# Nanobody variants against a tetratricopeptide repeat protein

The target is a tetratricopeptide repeat protein from Pseudomonadota.

Target sequence: MDTLTHEQIKEFCQVGDGLLESGDYKAAIGQYNLAWELIPEPKNNWEAATWELTAIGDACFLGGFFISAKESLEYAMTCPDAIGNPFLHLRLGQALYERGETDRAADVLM

Starting nanobody, numbered sequentially along the chain: EVQLVESGGGLVQAGGSLRLSCVASGIGYDMDVMAWYRQPPGNERDWVATIDDKSTNYADSVKGRFTVSRDNAKNTLYLQMNSLEPEDTATYYCWDAVDLIWGQGTLVTVSS

Predicted structure:
């Protein structure tokens, strides 16, 4: 990933983080999706993919978009270093629980 | 079903200007975080500009030459392109970053 692309991804993430802190969840999701689109194909080879999908899933969860949260977080679980990210496991479990998938939620949170 | 339709593309000489439009259709649709992308012939799709309720942002290659704007009452996104260069030749796409919707594209050709 070239330096300019990496810097632009970080800029979108920083804007998204600020929007998330102010409770502007849809706008935060949009900024994180802009960052996601910049990740070179195949995206699932990059650590940035894991972080971006986790950020998207987190913003979706906080905004009450539980289907989208689950989908983004499940994909993040297949990307680099997902096992070492306890926040990803927590948030996915919460999203699964909100959708009524309690057995799967328990499995992810263990 | 929401659709994004771009227009305003065409052939223009270097140094010239064009204004692109992207009209959104769909019941209950409101624009939020919107972007312009472009795909030069034989190349990957590149980010150009972003607009939300609070700000605009631009790729370095177009900064100072391109301006993104929108009319929320008309659900229309605009891209004003000035000081066009042959390297700006591409199919330009409108993108809704929240709902993940792409337009069909409009071709801009900049001749020397």

All structures and binding outcomes here are computational predictions, not experimental measurements.

## 1. K54S+V98Y

K54S+V98Y is predicted to be strongly damaging, so the starting nanobody remains the working design. Its V98, in CDR3, rests against target K26, while K54, in CDR2, has no consistent partner. The variant cannot be placed reliably on the target. A tyrosine ring may be too large for the valine's place, but the two effects cannot be separated.

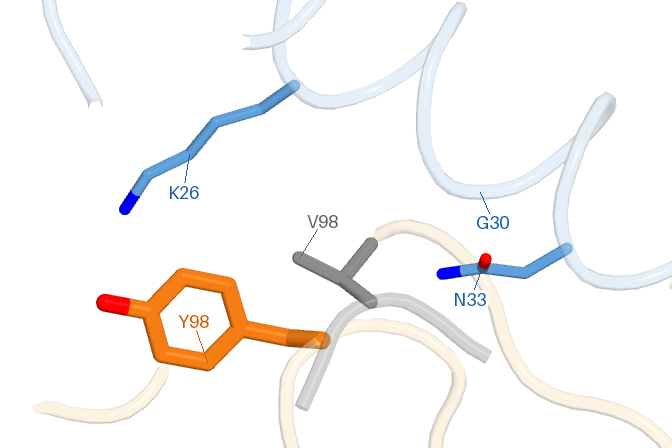
V98Y overlaid on the earlier pose near target K26, G30 and N33, with the old side chain gray, the new one orange and target residues blue. Here and below, any dashes link polar atoms that lie close in one sampled model; the text counts only contacts that most of the models share.

## 2. D32S+D52E

D32S+D52E ranks far worse than the working design. Before the change, binder D32 in CDR1 only brushes target K26 and A27, and binder D52 in CDR2 hydrogen-bonds to target Q31. The variant has no dependable binding mode. Glutamate keeps the charge but adds a carbon, which may carry the carboxylate past its partner. The serine could also contribute.

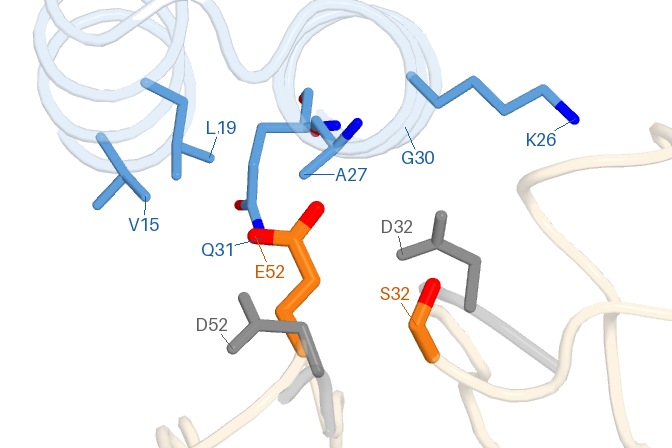
D32S and D52E overlaid on the earlier pose, with target K26, A27 and Q31.

## 3. D52N+A97G

D52N+A97G ranks worse and is dropped. The binder's CDR3 residue A97 normally lies against target G30 and L34, with its backbone hydrogen-bonded to target N33. Glycine removes the methyl group and makes the loop more flexible, while asparagine removes the charge from the residue that bonds to target Q31. Either could explain why the variant's placement is uncertain.

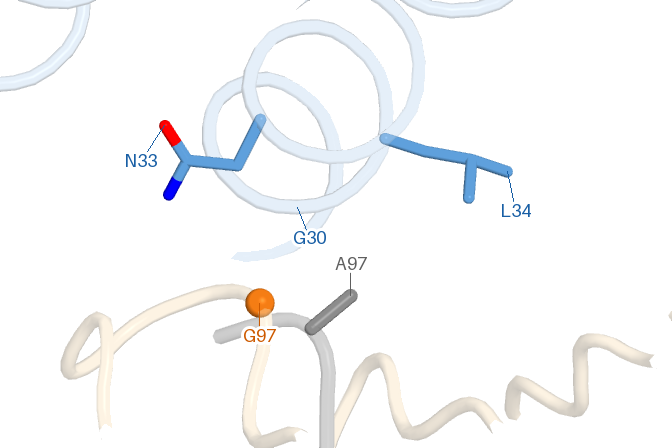
A97G beside target G30, N33 and L34.

## 4. V33F+K54H

V33F+K54H is predicted to destabilize the complex severely. Binder V33, in CDR1, sits against target A27 and G30, small residues that let a partner come close to the helix. No convincing complex is modelled for the variant. Crowding by phenylalanine is a plausible cause, since binder K54 has no regular contact to lose, though the histidine is not ruled out.

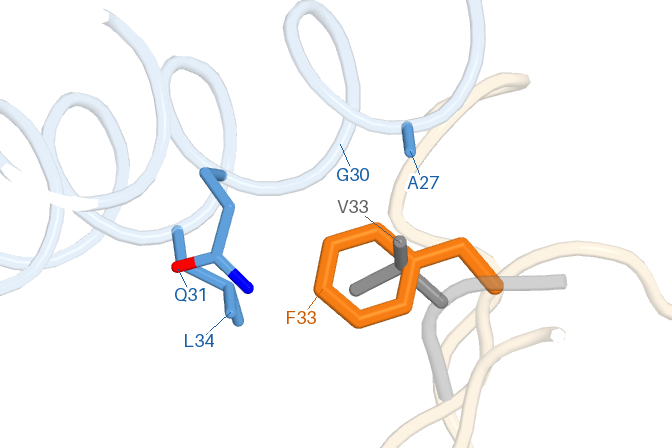
V33F with target A27, G30, Q31 and L34.

## 5. V33N+T50N

The pair V33N+T50N ranks far below the working design. Binder V33 covers target A27 and G30, and binder T50, in CDR2, touches target L34. Both become polar amides facing a largely nonpolar surface, and the model finds no trustworthy arrangement. Burying an amide without a hydrogen-bond partner is costly, but this variant does not show which position objects.

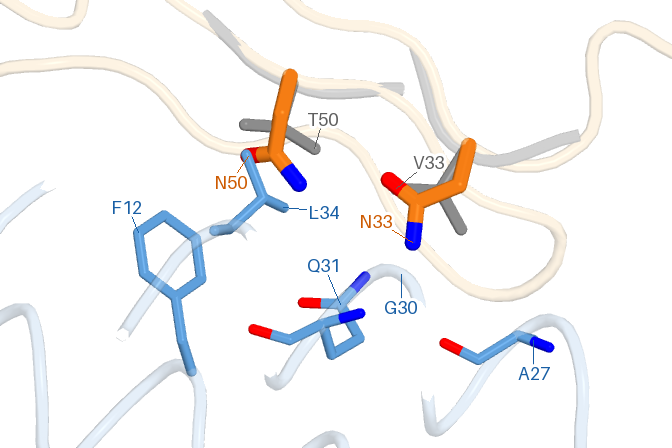
V33N and T50N overlaid on the earlier pose, with target A27, G30 and L34.

## 6. V33I+D52N

V33I+D52N is predicted to be highly damaging. Both changes are chemically modest: isoleucine adds a carbon where the binder meets target A27 and G30, and asparagine neutralizes the partner of target Q31. Even so, the variant has no well-defined position on the target. D52N has now appeared in two unfavorable pairs, which casts suspicion on it without clearing the isoleucine.

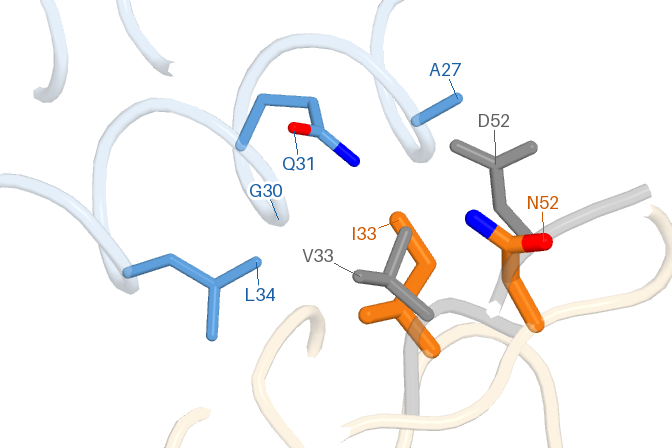
V33I and D52N near target A27, G30 and Q31.

## 7. V33Y

V33Y ranks far worse. With the valine that fits against target A27 and G30 replaced, the binding mode becomes unreliable, and here a single mutation is responsible. Tyrosine probably cannot fit where the two proteins approach so closely. Together with the phenylalanine, asparagine and isoleucine variants, this suggests that binder position 33 needs a compact, nonpolar side chain.

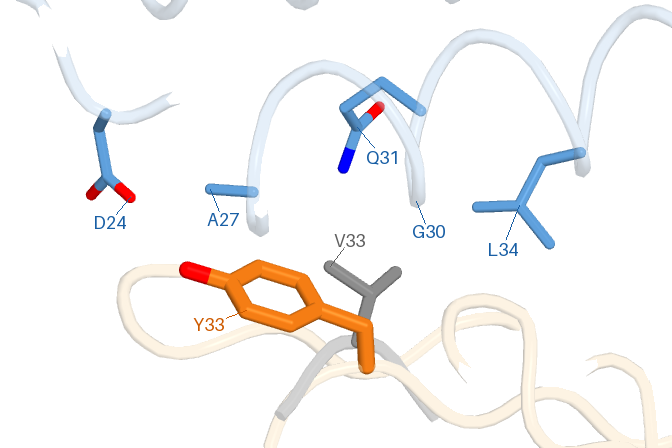
V33Y with target A27, G30, Q31 and L34.

## 8. N57Q

N57Q is predicted to be highly advantageous and becomes the working design. Binder N57, in CDR2, only grazes target Q8, E11 and F12. Glutamine carries the same amide one carbon farther out, where it lies against target F12 and hydrogen-bonds to target Q31. The added reach likely turns a loose approach into a close fit. The binder's framework also makes new contacts, as Y37 meets target L34 and R45 forms a salt bridge with target E37.

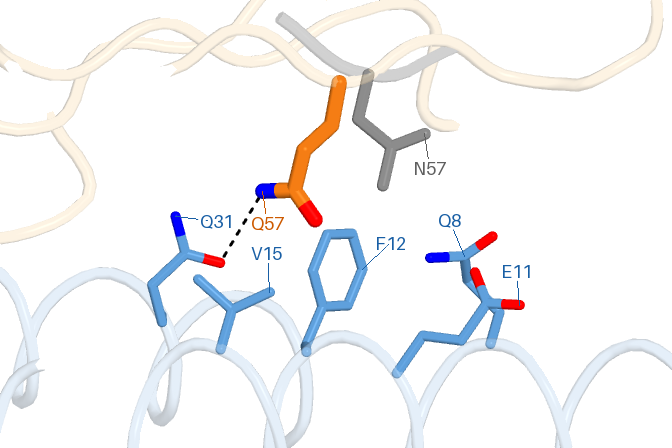
N57Q among target Q8, E11, F12, V15 and Q31.

## 9. V98P

V98P ranks worse, and the N57Q design is kept. In that design binder V98 is only lightly in touch with target K26, G30 and N33. The variant docks differently, with the proline against target I67 and S68. Proline restricts the backbone and lacks an amide hydrogen, so it may reshape CDR3 next to binder A97 and disfavor the original fit.

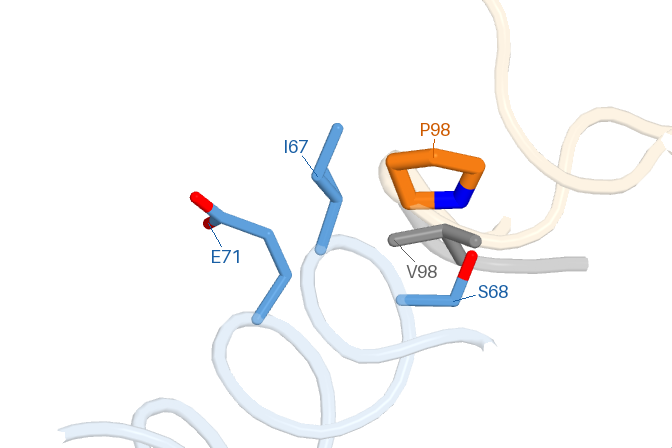
V98P with target I67, S68 and E71, the two binders superimposed.

## 10. D32Y+S55L

D32Y+S55L is predicted to be tolerated, ranking about level with the working design, and is not carried forward. Tyrosine at binder position 32 leans against target K26, which the aspartate scarcely reached. In CDR2, leucine makes faint contact with target V15 and Q31 where serine had no regular partner. Meanwhile binder D52 loses its hydrogen bond to target Q31, so gains and losses may cancel.

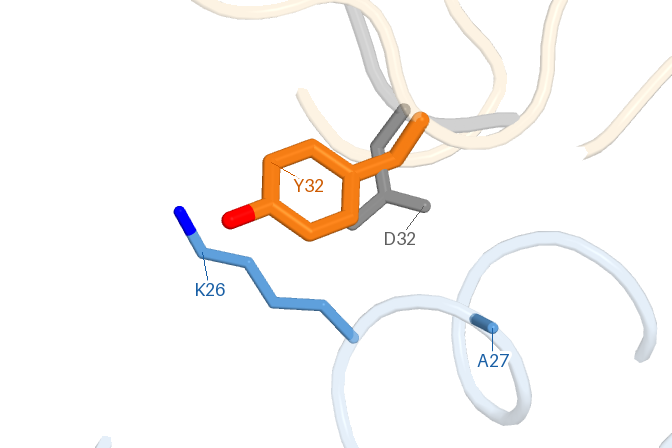
D32Y beside target K26 and A27.

## 11. D32Y+L100R

D32Y+L100R is predicted to stabilize the complex, and both mutations join N57Q in the working design. Binder Y32 again settles against target K26, whose long aliphatic stem suits an aromatic ring. In CDR3, arginine keeps the leucine's contact with target N33 and adds a hydrogen bond to it. Binder A97 gains contact with target L34, while binder R45 loses its salt bridge to target E37. The arginine's polar tip is a plausible source of the gain, but neither mutation is tested alone.

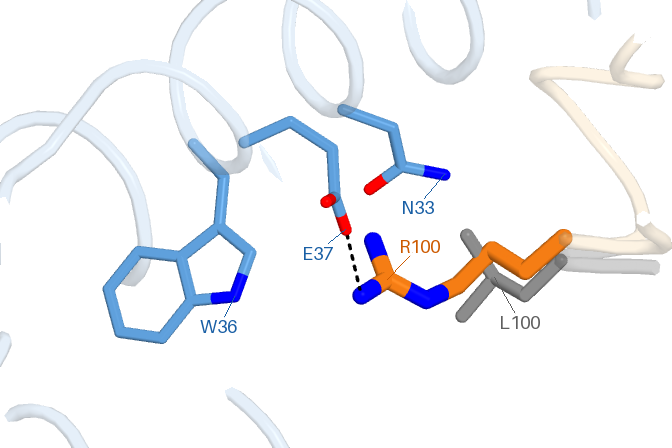
L100R with target N33, W36 and E37.

## 12. W95F+R100G

W95F+R100G ranks far worse than the working design. Binder W95, in CDR3, spans target N33, L34 and E37, whereas the smaller phenylalanine reaches L34 and E37 but not N33. Glycine gives up both the arginine's packing and its hydrogen bond at that same residue. Both changes withdraw side-chain contact from target N33, which may explain the size of the loss.

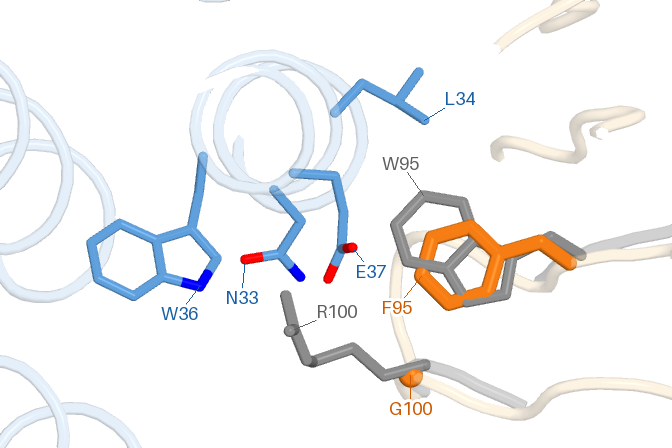
W95F and R100G facing target N33, L34, W36 and E37.

## 13. A35P+R100K

A35P+R100K is predicted to destabilize the complex greatly. Binder A35, at the end of CDR1, has only marginal contact with target L34, and binder R100 hydrogen-bonds to target N33. The variant cannot be docked with confidence. Proline may disturb the β-strand that runs through position 35, and lysine keeps arginine's charge without its broad hydrogen-bonding group. The pairing leaves open whether lysine alone would be tolerated.

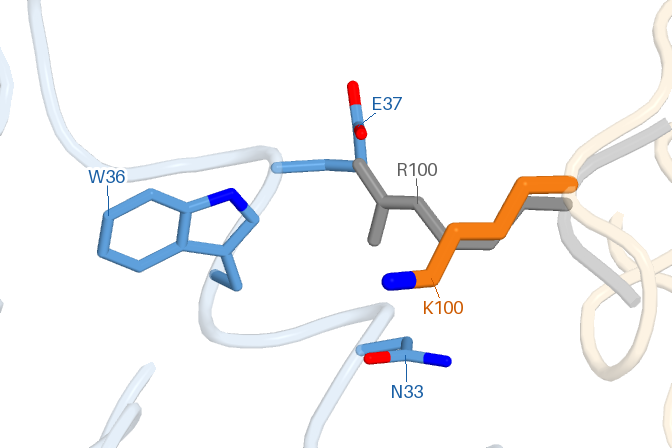
R100K overlaid on the earlier pose, with target N33, W36 and E37.

## 14. S55R+R100N

S55R+R100N ranks much worse. Arginine at binder position 55 makes fuller contact with target V15 than serine does, and binder K54 now touches target L19. Binder Y37 shifts from target L34 to target E37. At binder position 100, asparagine has no lasting contact, probably because it is too short to reach target N33. The added CDR2 contacts do not appear to compensate.

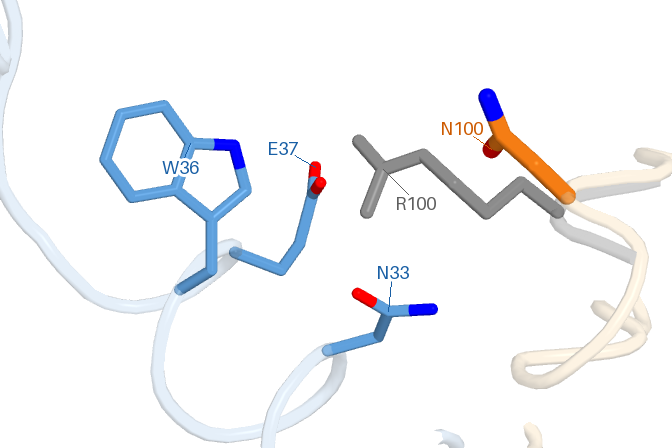
R100N near target N33, W36 and E37.

## 15. Q57Y

Q57Y is predicted to be very damaging. Binder Q57 lies against target F12 and hydrogen-bonds to target Q31, while tyrosine does neither and touches target V15 instead. With asparagine also ranking far below glutamine, the position seems to need a slender side chain of the right length. An aromatic ring is no substitute here, even with a phenylalanine nearby.

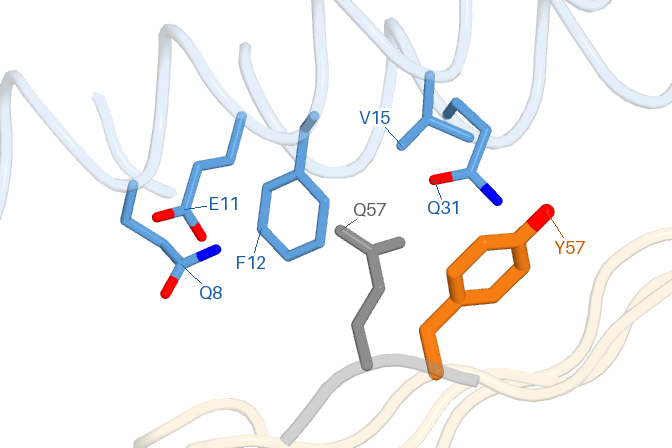
Q57Y among target F12, V15 and Q31.

## 16. Y32L+K54L

Y32L+K54L is predicted to be tolerated, with essentially no change in rank, and the working design stays as it is. Leucine keeps the tyrosine's contact with target K26, so a ring may not be needed there. In the working design, binder K54 hydrogen-bonds to target S22 and forms a salt bridge with target D24, whereas leucine only skims target L19. Binder Q57 also loses its bond to target Q31. These polar contacts appear dispensable, unless the leucines offset their loss.

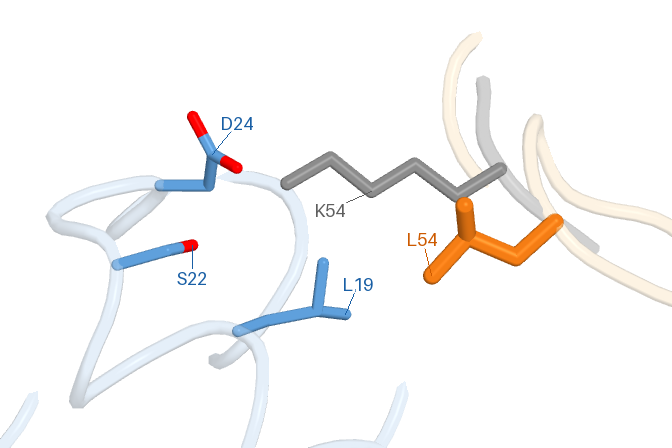
K54L beside target L19, S22 and D24.

## 17. D30K+T50N

D30K+T50N ranks better, and both mutations enter the working design. Neither aspartate nor lysine at binder position 30, in CDR1, engages the target consistently, and N50 touches target L34 as threonine did. Binder Q57 loses its hydrogen bond to target Q31, and binder A97 its contact with target L34. The contacts do not explain the gain, though added positive charge may suit this acidic target. Since N50 is acceptable here, V33N becomes the likelier problem in variant 5.

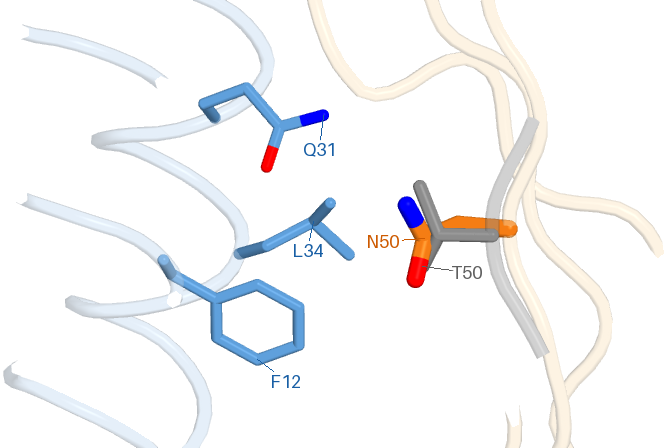
T50N with target F12, Q31 and L34.

## 18. N50L+D52L

N50L+D52L is predicted to destabilize the complex substantially. Binder L50 touches target F12 as well as L34, and binder L52 trades the aspartate's hydrogen bond to target Q31 for contact with target L19 and A27. Binder Q57 comes away from target F12, possibly displaced by L50. The added hydrophobic contact seems a poor exchange for that packing and for a polar partner at target Q31.

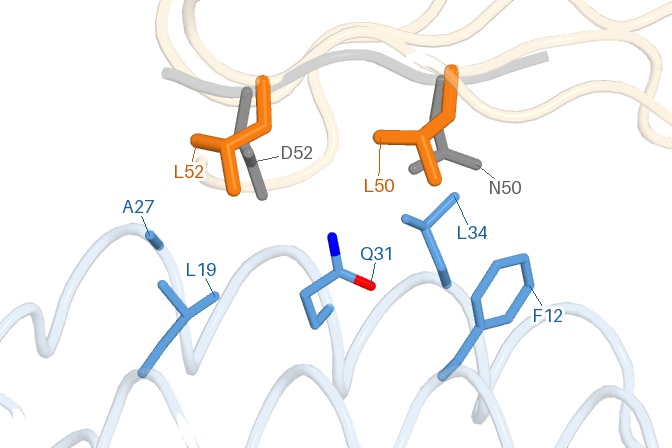
N50L and D52L with target F12, L19, A27, Q31 and L34.

## 19. N50I+R100H

N50I+R100H ranks far worse and is not kept. In the working design, binder N50 touches target L34, and binder R100 lies along target N33, hydrogen-bonds to it and forms a salt bridge with target E37. The variant yields no credible placement. Histidine is shorter and mostly uncharged, so it is unlikely to reproduce those interactions, and isoleucine may crowd position 50.

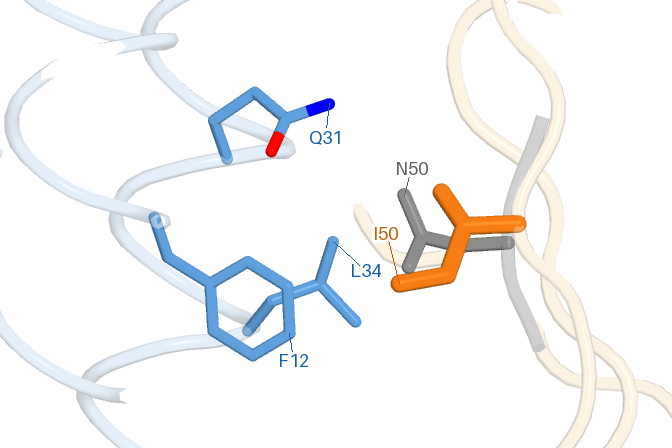
N50I near target F12, Q31 and L34.

## The resulting design

The best design overall is variant 17, which carries D30K+D32Y+T50N+N57Q+L100R. It ranks far better than the starting nanobody, and its interface is predicted with confidence.

Final sequence: EVQLVESGGGLVQAGGSLRLSCVASGIGYKMYVMAWYRQPPGNERDWVANIDDKSTQYADSVKGRFTVSRDNAKNTLYLQMNSLEPEDTATYYCWDAVDRIWGQGTLVTVSS

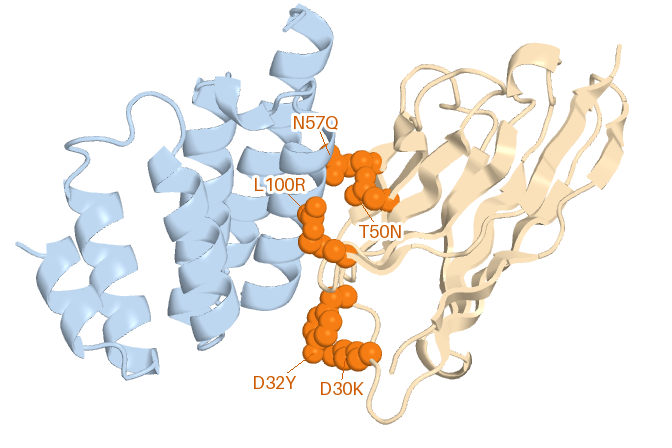
The whole final complex, with the target pale blue, the binder pale orange and side chains that differ from the start as orange spheres.

## What the target wants from a binder

The predictions favor a close fit along the target's helical surface from K26 to E37, supported by contact with target Q8 and F12. Compact, nonpolar residues suit the center: binder V33 against target A27 and G30, and binder A97 against target G30, with its backbone bonded to target N33. Binder W95 supplies a broad ring across target N33, L34 and E37. In the framework, binder Y37 meets target L34, and binder W47 covers target Q8 and F12.

Polar positions appear to depend on reach. Glutamine at binder position 57 gives the clearest predicted gain, and its contact with target F12 persists in the best design although its hydrogen bond does not. Arginine is favored at binder position 100, where it reaches target N33 and E37. Aspartate is the safest choice at binder position 52, opposite target Q31, and a small polar threonine or asparagine suits position 50. Replacements at these last three positions are all tested in pairs, so the preferences are less certain.

The edge looks more permissive. Tyrosine or leucine at binder position 32 can lie against target K26, which binder V98 also touches, and the polar contacts of binder K54 seem optional.

The predictions argue against tyrosine at binder positions 33 and 57 and proline at 98. More tentatively, they disfavor other replacements of binder V33, shrinking binder W95, A97 or R100, and adding hydrophobic bulk at binder positions 50 and 52. Extra contacts are not expected to help when they displace the ones that carry the interface.